# Designing a minibinder against a DUF5123 domain

The target was a DUF5123 domain-containing protein from a Planctomycetota bacterium.

Target sequence: MLNCTFNGNSAGQVGGAVFCYVDSDPTIINCAFIGNSVSDSGGAIYCYRSSPTLTNCTFSGNTASNGGGVFSGYSSHVTFNNCILWNNTASYGYEIYTYVSSTSCTLNYCCVDNSTGAYAGSGTVDDSNNCIHSDPQFVDAANGDYHLKSSSPCIDAGDNGLVPGDIMTDLDGNPRIVNGTVDIGAYERQ

Starting binder: MIAVYFFPKNVEIRIDRNGREAIVYDFRRKGIGLIVRADRMVFDPETRELTTENPTPTMYDRR

A model of the two together, with the target as the first chain:
Amino acid sequence: MLNCTFNGNSAGQVGGAVFCYVDSDPTIINCAFIGNSVSDSGGAIYCYRSSPTLTNCTFSGNTASNGGGVFSGYSSHVTFNNCILWNNTASYGYEIYTYVSSTSCTLNYCCVDNSTGAYAGSGTVDDSNNCIHSDPQFVDAANGDYHLKSSSPCIDAGDNGLVPGDIMTDLDGNPRIVNGTVDIGAYERQ
Amino acid sequence: MIAVYFFPKNVEIRIDRNGREAIVYDFRRKGIGLIVRADRMVFDPETRELTTENPTPTMYDRR
Repeated sequence: MLNCTFNGNSAGQVGGAVFCYVDSDPTIINCAFIGNSVSDSGGAIYCYRSSPTLTNCTFSGNTASNGGGVFSGYSSHVTFNNCILWNNTASYGYEIYTYVSSTSCTLNYCCVDNSTGAYAGSGTVDDSNNCIHSDPQFVDAANGDYHLKSSSPCIDAGDNGLVPGDIMTDLDGNPRIVNGTVDIGAYERQ
Repeated sequence: MIAVYFFPKNVEIRIDRNGREAIVYDFRRKGIGLIVRADRMVFDPETRELTTENPTPTMYDRR
């Protein structure tokens, strides 16, 4: 999946924008997941024993009871590369929920809220690899503009080695890498 | 509201004639793993993506 925007989606109980069924293991690149909601789990993404790799994605304003951004469960091993997870909402794990102890999420070069309540469940969320935990500074999130302000800590903070070699553009169709180092998130500041 | 479901090669997707219900058969478990009801749906067999409008998934016990 490449260059998709999921805005304001509402599903029944799980997976407001995306549901990854057992062993599907999709690659998801340059996608924005904005304002999606479900009544139970995975406001944007629900993983059911599936290990997607997400690269240069933005998750904001998504809502669930468990995993406002992403629900990872049943021995899923989700990898986030150069992603923003910020200002999502849930009762448990407003950014990420991990269901059962064999479940993991690994974040590499991400901008993610790791405050109390951001991560929940019995699995592991490993954000030790070059993550930042400050406000990504969206231009105007209230009006749906999830581009980065010039002051954003996400600018030039990603890892070029995590961007697949055939990905030349960001979600807008502009150059994916500007000023030598990729930005964190779906949009590259130009 | 558009939602996308990803499926591996080892499941079969059967969509009813009205395009409102997909039954997911999990060949490894020899049973139904998932039923998706929606207002509209389309399955792409090359990408293995089920694109749906206003879906409700129901997960089933594995056999």

Every structure and binding outcome here came from prediction, with nothing measured experimentally.

## 1. P8→H

Predicted binding was essentially unchanged by P8→H. The binder's loop proline had rested against target V22, D23 and S24, whereas histidine kept only D23. The broader contact apparently mattered little on its own, and the starting design remained the baseline.

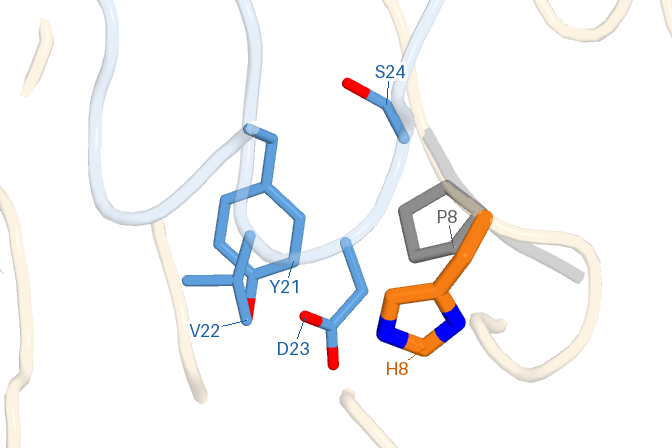
P8→H beside target Y21, V22, D23 and S24, with the old side chain gray, the new one orange and target residues blue. Here and below, any dashes link polar atoms that lie close in one sampled model; the text counts only contacts that most of the models share.

## 2. A3→L/L34→K

The modelled interface deteriorated with A3→L/L34→K. Leucine in the binder's opening loop added target V18 to alanine's contact with A17. On the fourth strand, however, L34 had covered target F19 and Y21, and lysine found no lasting partner. Binder M59 also lost target Y46. Placing a charge beside aromatic rings plausibly cost more than the added packing returned, though neither substitution was tested alone.

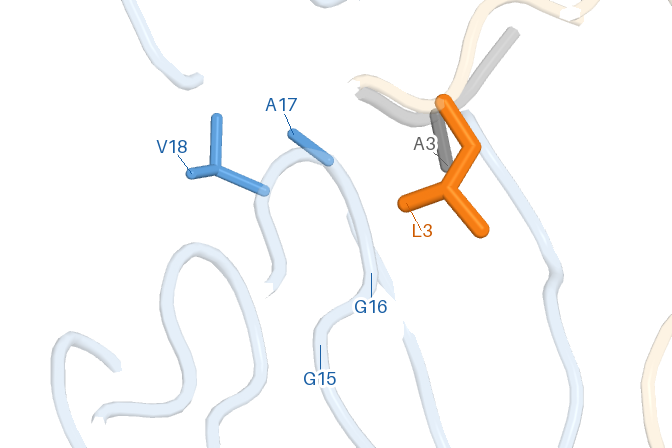
A3→L near target G15, G16, A17 and V18.

## 3. Y5→Q/F7→M/E49→D/M59→A

Y5→Q/F7→M/E49→D/M59→A was predicted to impair binding severely, and the candidate could not be placed reliably. On the binder's first strand, Y5 and F7 had lain against target F19 and Y21, respectively. M59, on the seventh, had reached target F19, Y46 and Y48, while E49 was peripheral. Removing so much nonpolar surface from this aromatic patch was a likely cause.

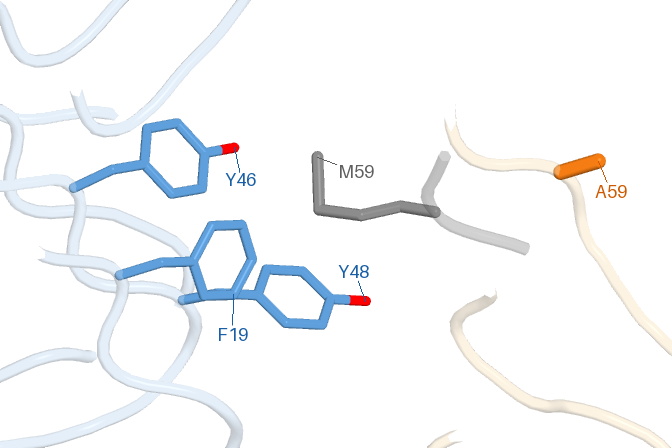
M59→A with target F19, Y46 and Y48, the candidate superimposed on the baseline pose.

## 4. F7→H/R29→Y/L34→M/M59→V

Candidate F7→H/R29→Y/L34→M/M59→V underperformed badly in silico, yielding no dependable complex. Replacing the binder's loop residue R29 removed a positive charge near target R49, which could have helped. But binder F7, L34 and M59 had all covered target aromatics, and the more polar histidine and shorter valine may have done so poorly.

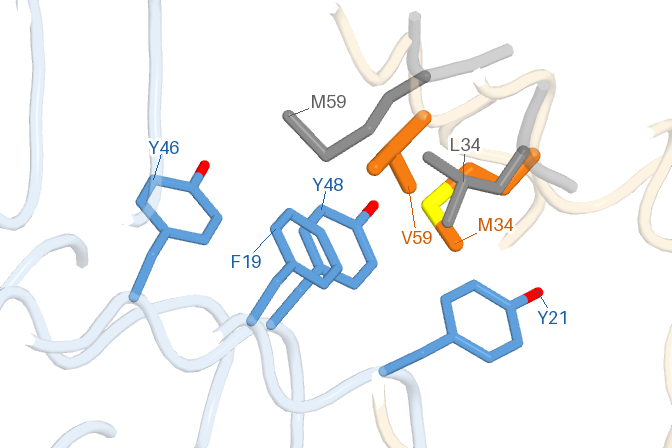
M59→V and L34→M with target F19, Y21, Y46 and Y48.

## 5. V4→Y/F7→L/L34→F/P55→G

Predicted binding was reduced by V4→Y/F7→L/L34→F/P55→G. On the binder's first strand, tyrosine preserved V4's packing against target M1 and F6 and its backbone hydrogen bonds to A17 and F19. Binder F34 also kept leucine's partners, and loop position 55 stayed marginal. The clearest loss was at position 7, where leucine only grazed target Y21, suggesting that a flat ring suited that neighbor better.

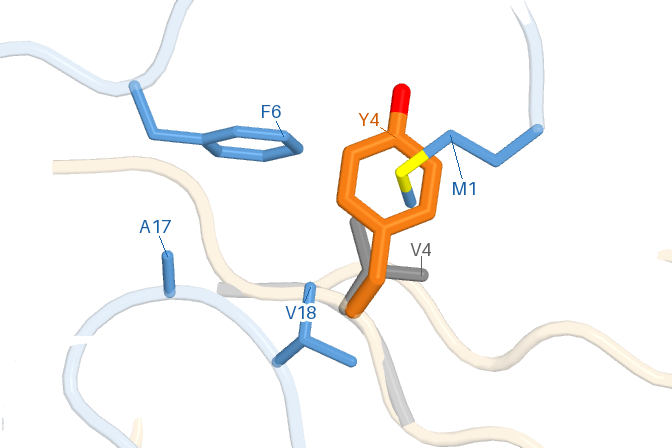
V4→Y among target M1, F6, A17 and V18.

## 6. Y5→R/D26→I/R28→Q/P55→F

With Y5→R/D26→I/R28→Q/P55→F, the modelled interface deteriorated sharply and its geometry became uncertain. Binder D26, on the third strand, had hydrogen-bonded to target Y21, and loop residue R28 had formed a salt bridge with target D23. Isoleucine and glutamine could not reproduce those respective side-chain interactions, and arginine replaced the ring that had met target F19. The individual costs could not be separated.

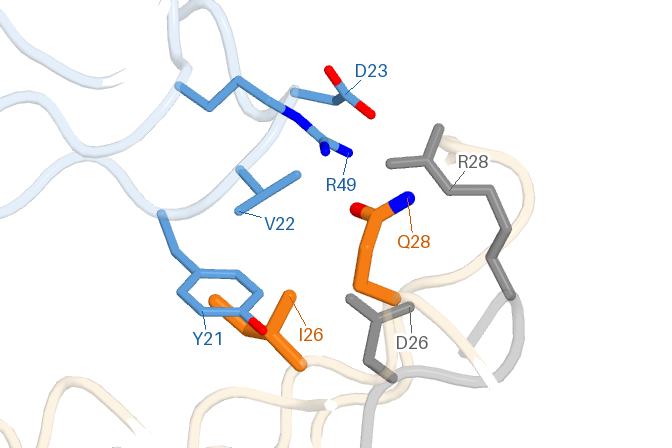
R28→Q and D26→I near target Y21, V22, D23 and R49, overlaid on the baseline pose.

## 7. V4→T/Y5→M/F6→M/F7→Y

V4→T/Y5→M/F6→M/F7→Y greatly reduced predicted binding, leaving no credible placement. These substitutions rewrote the binder strand that paired with the target's backbone at A17, F19 and Y21. Binder F6 had also nestled among target M1, V18, C20 and P26. Backbone pairing does not require a particular side chain, so the result suggested that the strand depended on side-chain fit as well.

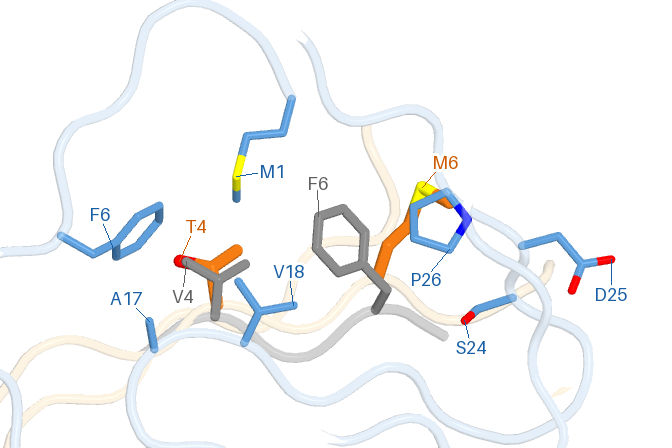
F6→M and V4→T with target M1, F6, A17, V18, S24 and P26, superimposed on the baseline pose.

## 8. P57→Q

The modelled interface improved with P57→Q. Proline on the binder's seventh strand had only brushed target V14, while glutamine packed against it and hydrogen-bonded to its backbone. Unlike proline, glutamine can donate hydrogen bonds, and its flexible side chain probably suited this target loop. The candidate became the baseline.

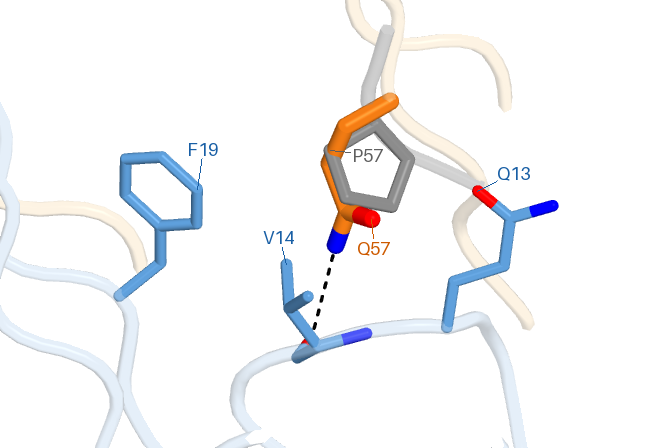
P57→Q beside target Q13, V14 and F19.

## 9. V4→I/P8→T/D26→N/E49→D

V4→I/P8→T/D26→N/E49→D fell far below the baseline in silico. Binder I4 maintained the strand pairing but lost target M1, T8 lost target V22, and D49 no longer touched the target steadily. Binder N26 still hydrogen-bonded to target Y21, now through a backbone group. The salt bridge to target D23 passed from binder R28 to R29, and binder M59 lost target Y48. Several modest losses may have added up, despite the mostly conservative chemistry.

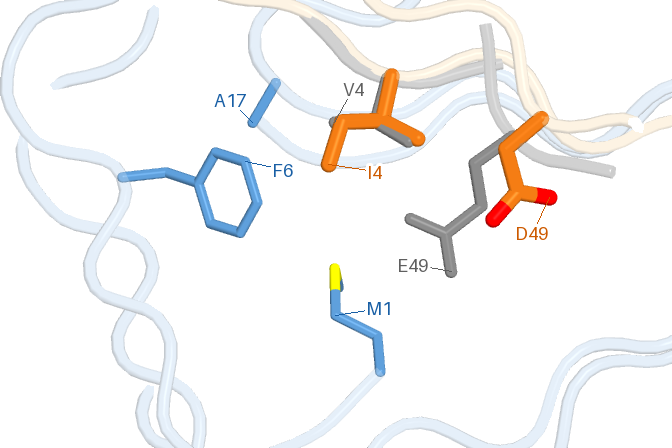
V4→I and E49→D near target M1, F6 and A17.

## 10. I2→Q/P8→L/V11→I/D26→L

Predicted binding dropped steeply for I2→Q/P8→L/V11→I/D26→L, with no trustworthy binding mode. Binder I2 had been marginal, but P8, loop residue V11 and D26 had surrounded the target stretch from Y21 to S24. Larger hydrophobic side chains may have crowded it, and leucine lacked D26's hydrogen-bonding side chain.

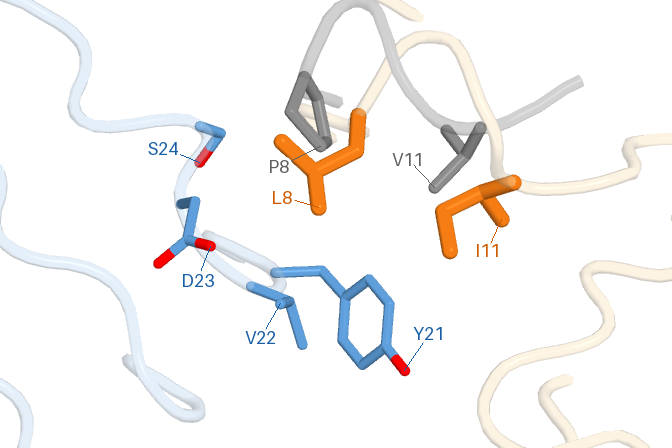
P8→L and V11→I beside target Y21, V22, D23 and S24.

## 11. F7→E

F7→E alone was predicted to impair binding drastically, and the binder no longer settled into a reliable position. Phenylalanine had packed against target Y21. Glutamate removed that ring and introduced a negative charge near target D23 and D25, so both lost packing and repulsion were plausible. This isolated substitution identified position 7 as sensitive.

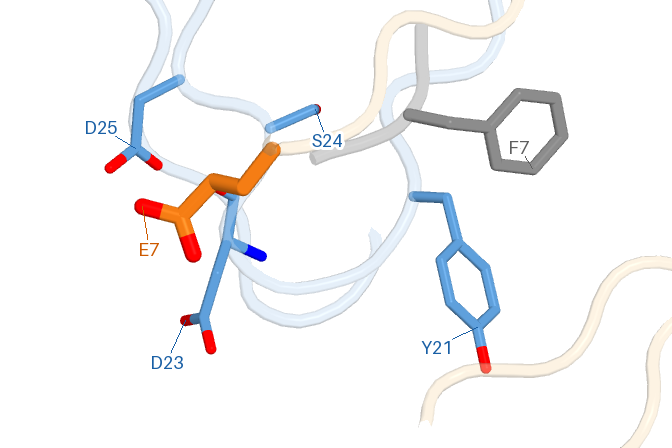
F7→E with target Y21, D23, S24 and D25, overlaid on the baseline pose.

## 12. V4→F

The V4→F candidate underperformed in silico. Phenylalanine retained valine's packing on target M1 and F6 and its backbone bonds to A17 and F19. Binder P55 even gained a backbone hydrogen bond with target G12. The contacts therefore did not explain the decline, although the larger ring evidently brought no net benefit.

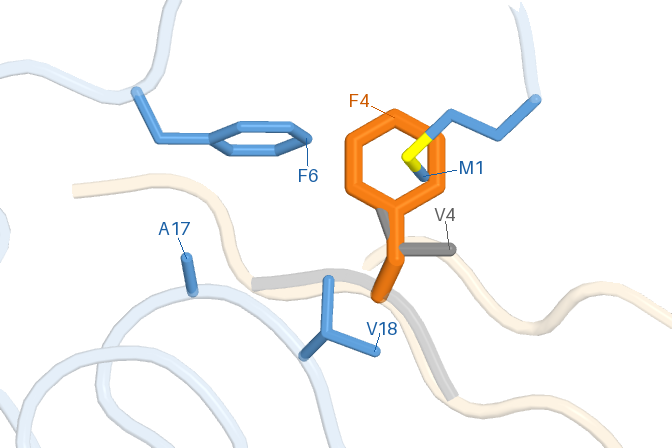
V4→F among target M1, F6, A17 and V18.

## 13. M1→P/P8→A/M59→Q/D61→G

The modelled interface deteriorated greatly under M1→P/P8→A/M59→Q/D61→G, and no convincing arrangement emerged. The binder's terminal methionine had lain along target N9, S10 and A11, P8 had met V22 to S24, and D61 had merely skimmed Y48. Glutamine at binder position 59 offered similar reach to methionine, but its polar tip was perhaps ill suited to target F19, Y46 and Y48.

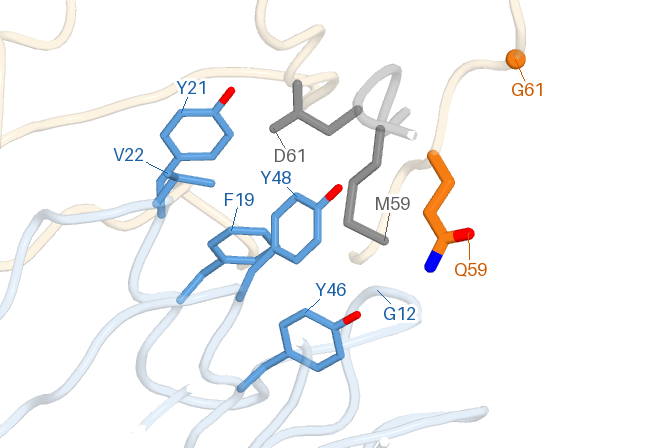
M59→Q and D61→G with target F19, Y21, Y46 and Y48, superimposed on the baseline pose.

## 14. Q57→Y

Q57→Y reduced predicted binding. Tyrosine extended glutamine's packing and backbone hydrogen bonding from target V14 to Q13 as well, but binder L34 lost target F19. The bulkier ring may have gained its loop contacts at the expense of neighboring hydrophobic packing. Glutamine stayed in the baseline.

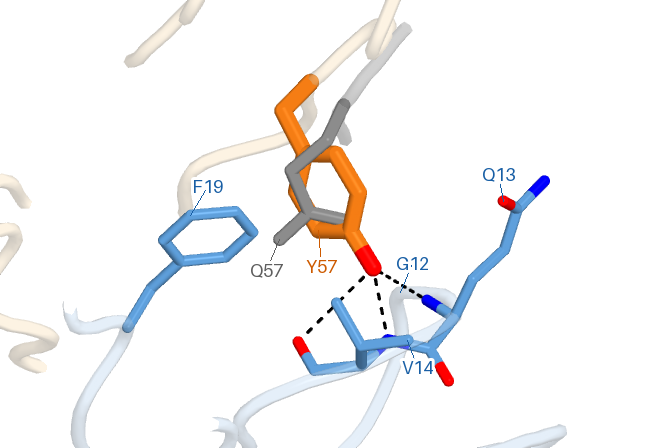
Q57→Y beside target G12, Q13, V14 and F19.

## 15. P8→I/L34→F/E49→I/Q57→H

P8→I/L34→F/E49→I/Q57→H was predicted to impair binding substantially. The binder shifted, with I8 scarcely reaching the target, I49 losing steady contact and F34 keeping target Y21 but not F19. Binder H57 packed on target V14 and F19 without glutamine's hydrogen bond. Binder V4 also left target M1 and F6 for A11, so the damage seemed to extend beyond the substituted sites.

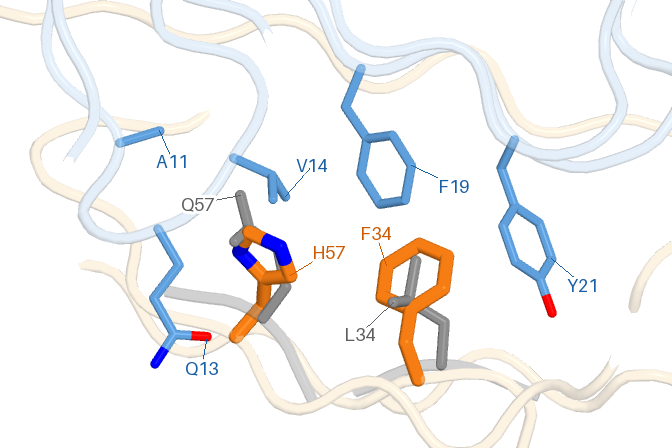
Q57→H and L34→F with target A11, Q13, V14, F19 and Y21.

## 16. A3→P/R28→W

Candidate A3→P/R28→W outperformed the baseline in silico and replaced it. Binder position 3 moved from target A17 to N9. Binder M1 gave up packing on N9 to lie against target C4 and F6 and form a backbone hydrogen bond with T5. Tryptophan made no persistent contact, the salt bridge to target D23 disappeared, and binder M59 lost target Y48. Proline may have steered the binder's terminus into a better position, though the paired substitutions left the credit uncertain.

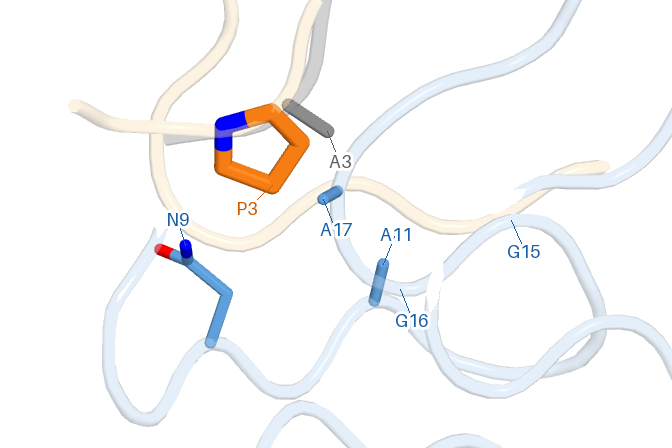
A3→P near target N9, A11, G15, G16 and A17.

## 17. P3→F/V4→D/L34→V/Q57→L

Predicted binding was heavily reduced by P3→F/V4→D/L34→V/Q57→L, and the complex could not be modelled with confidence. Aspartate put a charge where binder V4 had met nonpolar target M1 and F6. Leucine lacked the amide of binder Q57, which by then bonded to the target backbone at A11, Q13 and V14. Losing proline's rigidity and shortening binder L34 could also have contributed.

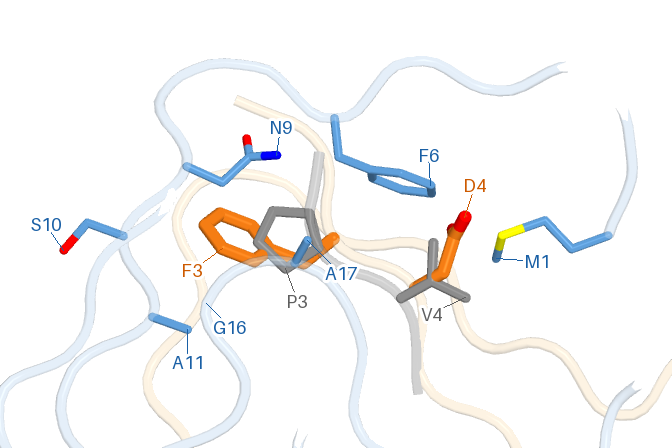
P3→F and V4→D among target M1, F6, N9, A11 and A17.

## 18. I2→H/R17→A/F27→P/T56→S

With I2→H/R17→A/F27→P/T56→S, the modelled interface improved, and all four substitutions were kept. Binder positions 2 and 56 touched the target only lightly before and after, while loop positions 17 and 27 had no steady partner. Binder M59 regained target Y48 and released V14. The contacts gave no clear explanation, though an indirect effect on the binder's shape was possible.

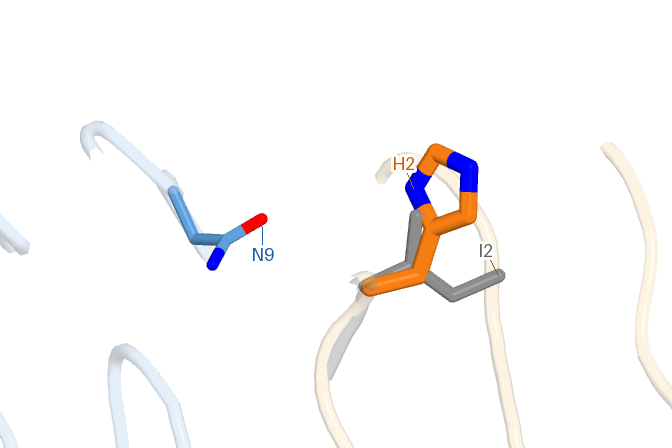
I2→H beside target N9.

## What the predictions favored

The best design carried I2→H/A3→P/R17→A/F27→P/R28→W/T56→S/P57→Q. It far outperformed the starting binder in silico, with a confidently predicted interface.

Final binder: MHPVYFFPKNVEIRIDANGREAIVYDPWRKGIGLIVRADRMVFDPETRELTTENPSQTMYDRR

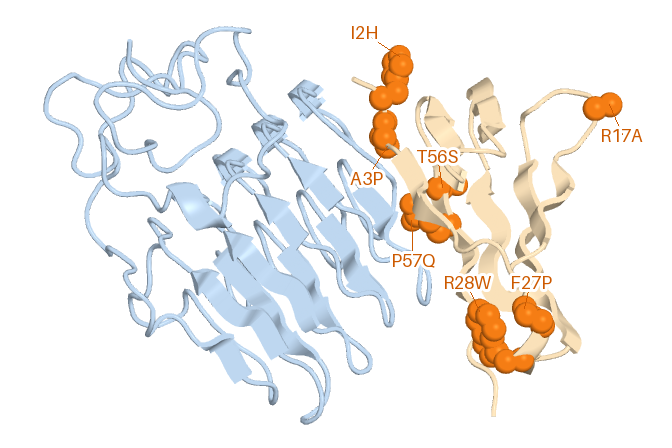
The final complex, with the target pale blue, the binder pale orange and side chains differing from the start shown as orange spheres.

The predictions favored a binder strand paired through V4 and F6 with the target backbone at A17, F19 and Y21. Position 4 suited compact valine, while the ring at position 6 sat among target M1, V18, C20 and P26. Target F19, Y21, Y46 and Y48 were best covered by aromatic binder residues at 5 and 7 and aliphatic ones at 11, 34 and 59, with D26 hydrogen-bonding to Y21. Support for most of these preferences came from combined substitutions.

At the edges, the models favored glutamine at binder position 57, bonding to the target's A11 to V14 loop. Proline at 3 accompanied a terminus that paired with target T5. The salt bridge to target D23 appeared dispensable, and binder W28 ultimately rested on target V22.

The predictions argued against glutamate at binder position 7 and aromatic rings at 4 or 57, and less directly against charged or polar replacements at 4, 5, 34 and 59. They favored keeping the paired strand and its hydrophobic packing intact while refining the rim.